# Fitting a nanobody to ribosomal protein uL23

How do you grip a surface where greasy side chains sit among charges and exposed backbone? This site on uL23, a protein of the bacterial large ribosomal subunit, poses that problem. Covering its nonpolar residues can pay, but burying a polar group without a partner has a cost.

Every structure and outcome here is computed, with no binding measured.

Target sequence: MDLDQVIIKPVITEKSTLIRDKQNKYVFIVDKKADKISIYKAIKNMFNVSPLKINVINVGGKLKRVRYKYGFTSSFKKAVITLKKGDKIAIFEGV

Starting nanobody: DVQLVESGGGLVQPGGSLRLSCAASESISSYAMMAWYRQGPGEQRELVAVIFRSGYINYADSVKGRFTISRDNAKNMVYLLMSNLRPEDTAVYYCNRNSNGPWGQGTQVTVSS

This is the structural model for those sequences.
């Protein structure tokens, strides 16, 4: 998988901000086909940090009714990136 | 394999404005992000602004509220509008899709009274 296709976007919520501030953990939406090795390489390449730990969470679609039809919400994959103390991803800090 | 050419730099007084341009030789619409970096005299290259394919945008704290990143996928262009420039913004500015290169020549911005 091309490293440019691995990281889709950061997740910025109250919960993700809290774990960033307290545990130096960063949350991203990643490609569904991405594995830990490709996520590690992508983070290192994009942000010049070496993650200590990567947890991957598959989030399934949910059944949802819209008017007269049923459909599923999109499924997606999250990555929770733990950095060593002293390492930061600057675009998240100060927000 | 993409060629990135920065332009729009120059000499400007404090408080002034410049618009930097980054021309890509191929489509950038599929890249995860595009970013601007800068390197001042004797300093390491630092991330200044980022725009993700998803539309997420963010900036380094030192430039928030003064700089605006944007992109035009149809023209394969990325822009950095810099306003209220300070001497500390003096640097060579680079665009790239990541922090590891390869790097272009960049465009010099000099803020001096």
């Amino acid at each position: 998988m091309d490293l440019d296709q691995v990281i889709i976007k950061p997740v910025i919520t109250e919960k993700s901000t809290l774990i960033r501030d307290k545990q130096n953990k960063y949350v991203f939406i990643v490609d569904k086909k991405a594995d830990k090795i490709s996520i590690y390489k992508a983070i290192k390449n994009m942000f010049n940090v070496s993650p200590l730990k990567i947890n991957v969470i598959n989030v399934g679609g949910k059944l949802k009714r819209v008017r007269y039809k049923y459909g599923f919400t999109s499924s997606f994959k999250k990555a929770v990136i733990t950095l060593k103390k002293g390492d930061k991803i600057a675009i998240f800090e100060g927000v | 394999d993409v060629q990135l050419v920065e332009s729009g730099g120059g000499l400007v007084q404090p408080g002034g404005s410049l618009r930097l341009s980054c021309a890509a030789s191929e489509s950038i619409s599929s890249y995860a992000m595009m970013a601007w970096y800068r390197q001042g005299p004797g300093e390491q290259r630092e991330l200044v602004a980022v725009i993700f394919r998803s539309g997420y945008i963010n900036y380094a704290d030192s430039v928030k509220g003064r700089f605006t990143i944007s992109r035009d996928n149809a023209k394969n262009m990325v822009y950095l509008l810099m306003s209220n420039l300070r001497p500390e913004d003096t640097a060579v500015y680079y665009c790239n899709r990541n922090s590891n290169g390869p790097w272009g020549q960049g465009t010099q911005v000099t803020v001096s009274s």

Numbering runs sequentially along each chain. Each variant makes one nanobody mutation and is compared with the working design, the best so far.

## S99R

Q: What does a long, positive side chain do at CDR3 position 99?

A: S99R leaves predicted affinity about level. Serine hydrogen-bonds to the backbone of target N45. Arginine instead pairs backbones with target M46 and rests against N48, apparently an even trade.

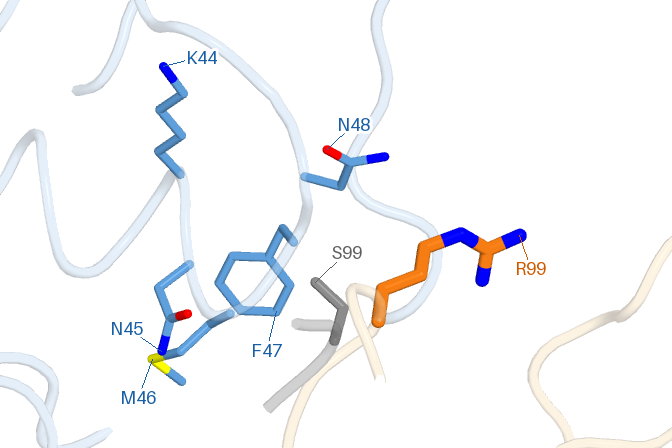
S99R beside target K44 through N48, with the old side chain gray, the new one orange and target residues blue. Throughout, dashed lines are the polar contacts of just the one model drawn; some don't hold up in repeat predictions, and the text doesn't count them.

## N98T

Q: How does threonine fare next door?

A: With N98T, the modelled interaction holds steady. Asparagine touches target N45, while threonine also reaches M46 without evident benefit. N98 stays.

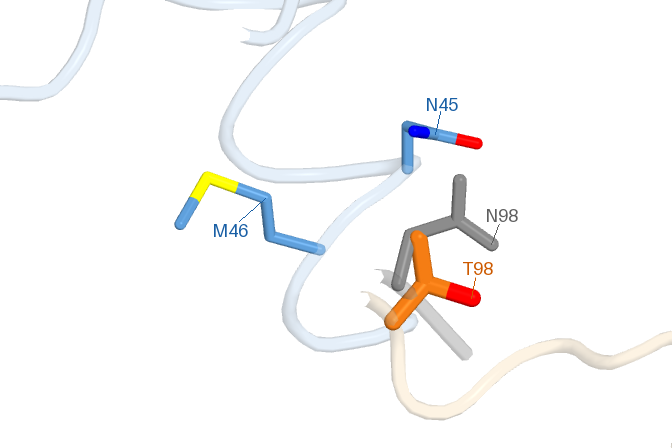
N98T with target N45 and M46.

## S54Y

Q: What about a ring at CDR2 position 54?

A: S54Y is predicted to impair binding. Serine lies against target K9, whereas tyrosine meets I8. Despite that nonpolar partner, the ring may be too bulky here.

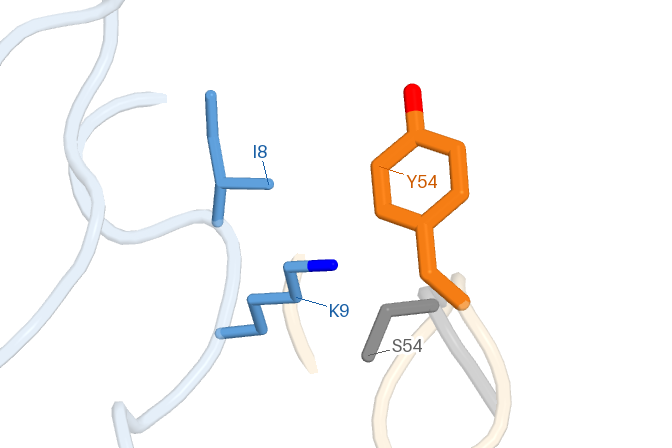
S54Y with target I8 and K9.

## N100L

Q: What happens when CDR3 position 100 turns nonpolar?

A: N100L brings no real predicted change. Leucine gives up a hydrogen bond to target N45 and packs against N45 and N48, which seems to compensate. The working design keeps asparagine.

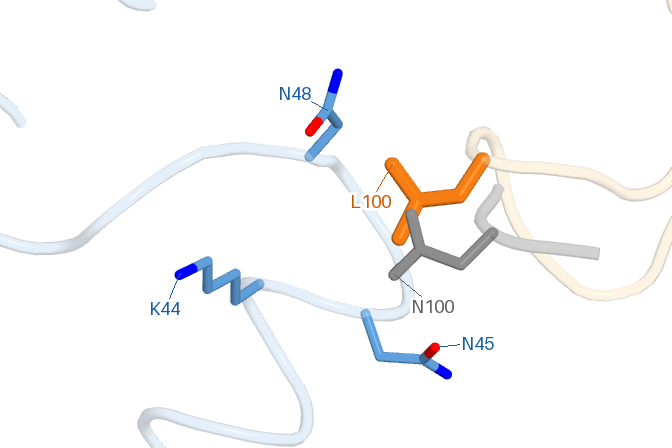
N100L with target K44, N45 and N48.

## S99N

Q: How does an amide compare with the hydroxyl at 99?

A: S99N lowers predicted affinity. The backbone pairing with target N45 survives, but serine's additional hydrogen bond to that backbone disappears, plausibly explaining the loss.

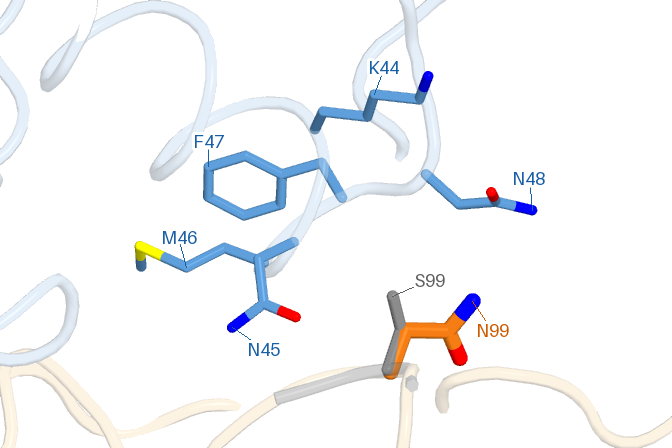
S99N with target K44 through N48.

## A32I

Q: What does extra bulk do in CDR1?

A: A32I weakens the modelled interaction. Alanine only grazes target D4, I7, I8 and M46. Isoleucine presses on I8, and nanobody D61 ends up near the like-charged target E93. The larger side chain may nudge the whole binder out of place.

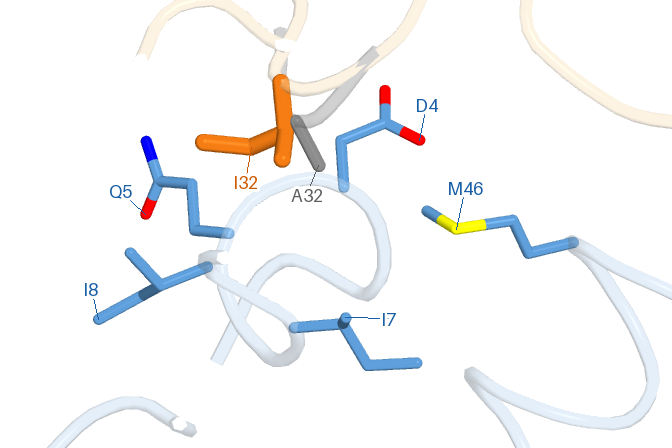
A32I with target D4, Q5, I7, I8 and M46.

## R97F

Q: How does a ring compare with a charge at CDR3 position 97?

A: R97F gives a predicted loss. Arginine forms a salt bridge with target D4. Phenylalanine still touches D4, now joined by nanobody Y31, but neither offers the positive charge that this carboxylate probably favors.

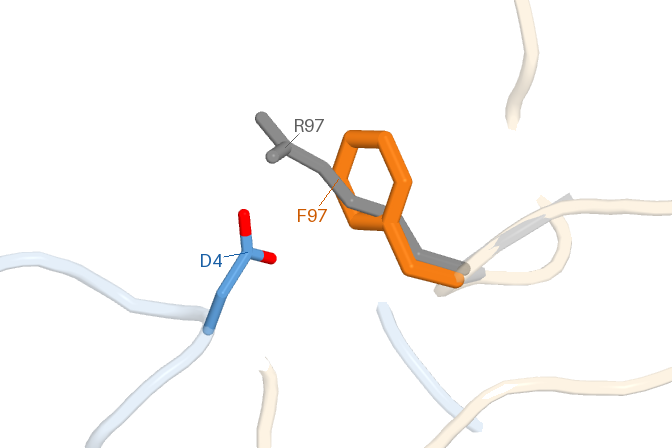
R97F with target D4.

## S54D

Q: What does an acid do at position 54, beside target K9?

A: Predicted affinity falls with S54D. Aspartate touches the lysine, as serine does, but forms no salt bridge, so it may shed water for little return. Nanobody F52 also trades target I91 for F92.

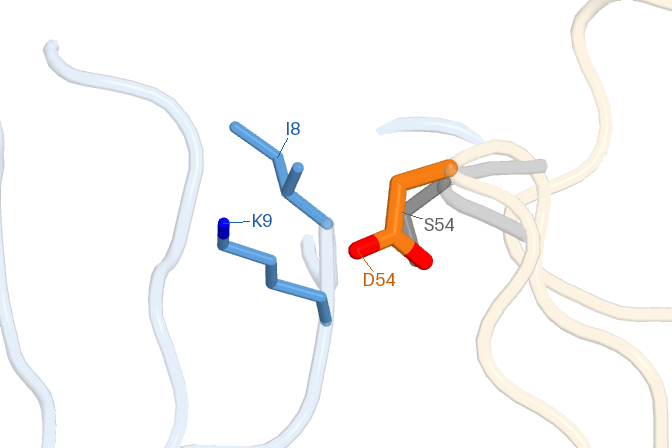
S54D with target I8 and K9.

## Y56F

Q: What follows from removing the hydroxyl at CDR2 position 56?

A: Y56F raises predicted affinity and joins the working design. Both rings pack against target P10 and I12, so the contacts don't explain the gain. Perhaps this nonpolar patch offers the hydroxyl no partner.

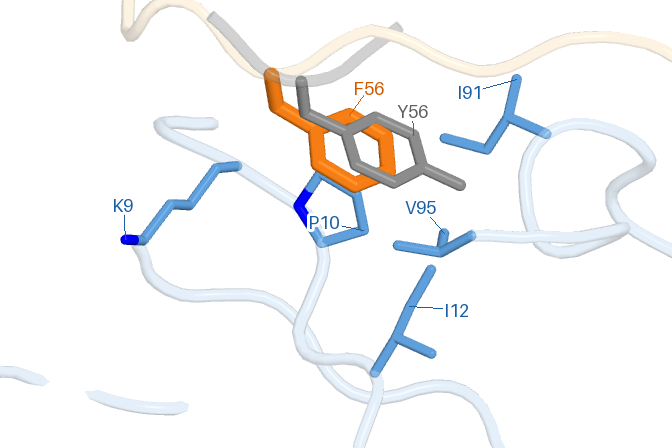
Y56F with target K9, P10, I12, I91 and V95.

## N100D

Q: How does the amide at 100 compare with its acid?

A: N100D is a predicted loss. In the updated working design, asparagine hydrogen-bonds to the backbone of target N45. Aspartate, which has no side-chain hydrogen to donate, merely brushes N45 and N48. Bonds from nanobody A32 and S54 also vanish.

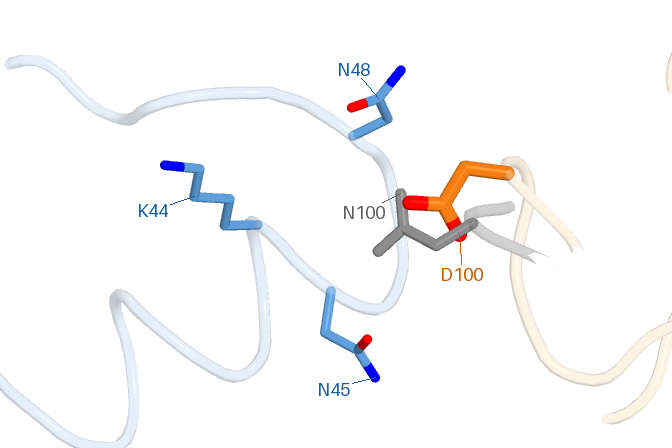
N100D with target K44, N45 and N48.

## A32K

Q: What does lysine do at position 32, near target D4?

A: With A32K, the modelled interaction gets far weaker. Alanine now nestles against target D4 and M46, its backbone bonding to D4. Lysine meets I8 instead and makes no salt bridge, while nanobody R53 loses its own bond to D4. As with isoleucine, space looks like the problem.

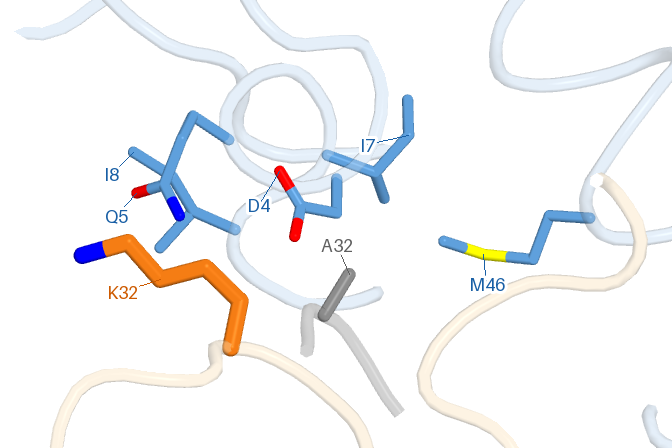
A32K with target D4, Q5, I7, I8 and M46.

## N100Y

Q: How does an aromatic side chain fare at 100?

A: N100Y is predicted to improve binding and is carried forward. Tyrosine retains a hydrogen bond to the backbone of target N45 and spreads across N45, M46, F47 and N48. That is broader coverage than leucine achieves, and the likely source of the gain.

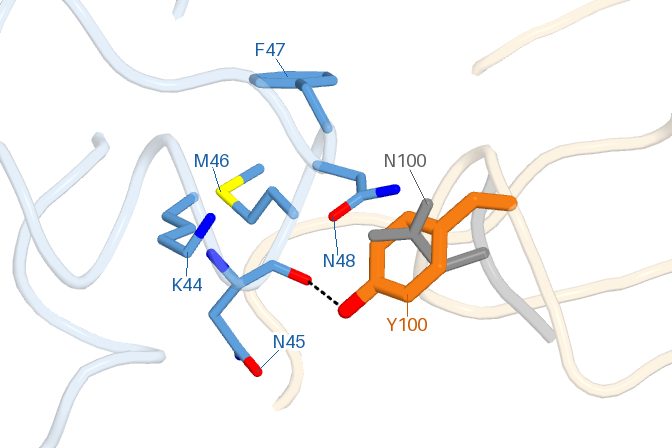
N100Y with target K44 through N48, the old binder laid onto the new pose.

## Y100F

Q: Does this tyrosine's hydroxyl matter?

A: Y100F leaves predicted affinity essentially unchanged. The hydrogen bond to target N45 goes, but the ring covers the same stretch, suggesting that packing does most of the work. Y100 stays.

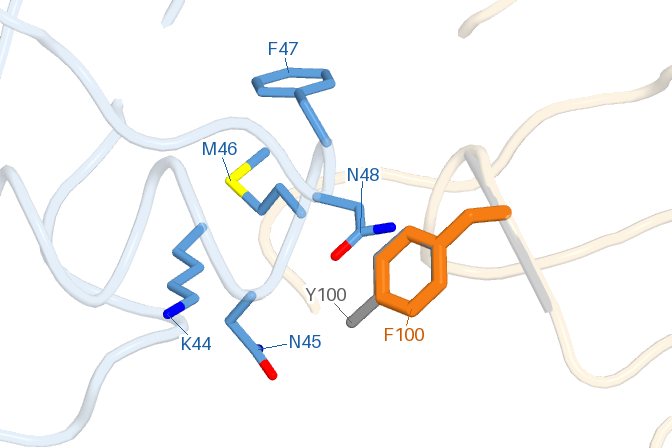
Y100F with target K44 through N48.

## S99V

Q: What about a branched, nonpolar residue at 99?

A: Predicted affinity drops sharply with S99V. By now serine hydrogen-bonds to the backbone of target M46 and touches F47. Valine gives these up for N48, and nanobody Y100 slips off target M46 and F47. Position 99 seems to help seat its neighbor.

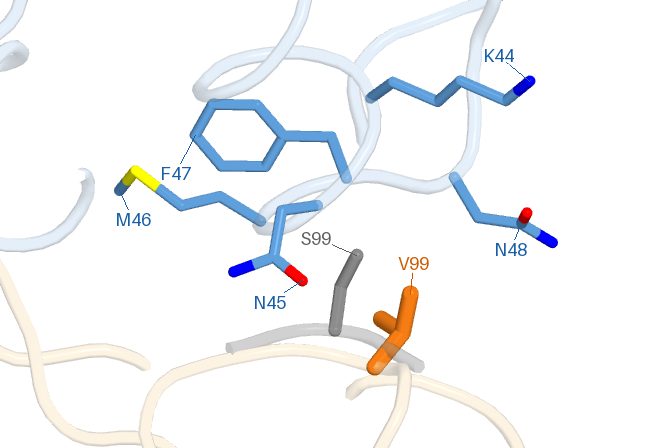
S99V with target K44 through N48, the old binder laid onto the new pose.

## S99D

Q: And a short, acidic residue in the same place?

A: S99D strengthens the modelled interaction and enters the working design. Aspartate keeps the backbone pairing with target M46 and the contact with F47. It swaps serine's other bond to M46 for one to the backbone of target A90, which it also packs against. Bridging these two segments may explain the gain, though contacts also shift around nanobody N58 and D61.

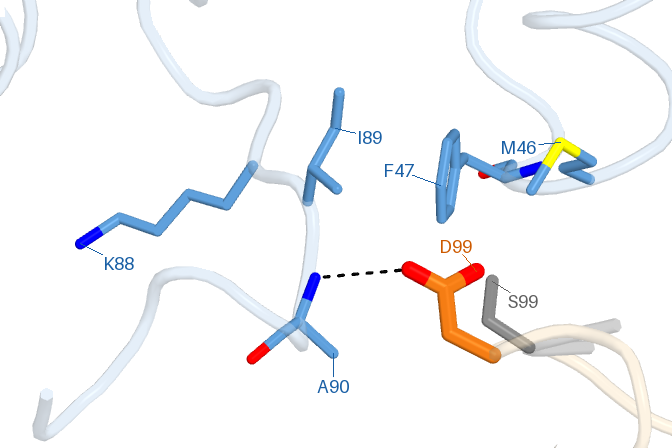
S99D with target M46, F47, K88, I89 and A90.

## F56L

Q: How does leucine compare with the ring at 56?

A: F56L causes a large predicted loss. Phenylalanine now spans target K9 and P10, but leucine reaches only P10, and nanobody F52 and S54 both let go of target I8. The flat ring may brace this whole part of CDR2.

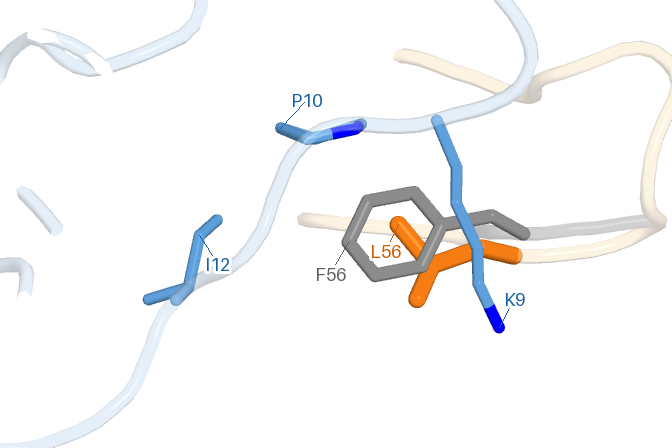
F56L with target K9, P10 and I12.

## The resulting design

The best design carries Y56F, S99D and N100Y. Its predicted binding is far stronger than the starting nanobody's, and its interface is modelled with confidence.

Final sequence: DVQLVESGGGLVQPGGSLRLSCAASESISSYAMMAWYRQGPGEQRELVAVIFRSGFINYADSVKGRFTISRDNAKNMVYLLMSNLRPEDTAVYYCNRNDYGPWGQGTQVTVSS

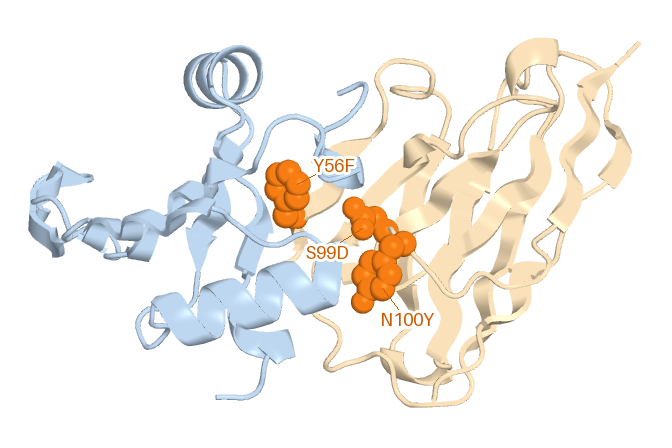
The whole final complex, with the target pale blue, the binder pale orange and the side chains that differ from the start as orange spheres.

## What this target wants

The predictions favor aromatic rings at two binder positions: phenylalanine at 56, over target K9 and P10, and tyrosine or phenylalanine at 100, over target N45 through N48. Between them, binder M33, L47, V50 and F52 gather around target I91, although these positions go untested.

Polar anchors complete the modelled interface. Arginine at binder position 97 pairs with target D4, and aspartate at 99 links the backbone of target M46 to that of A90. Small residues do best among those tried at binder positions 32 and 54, namely alanine and serine.

The models argue against bulk at 32, tyrosine or aspartate at 54, leucine at 56, phenylalanine at 97, valine or asparagine at 99, and aspartate at 100. They also counsel against adding a charge just because its opposite is nearby: neither A32K nor S54D finds a salt bridge.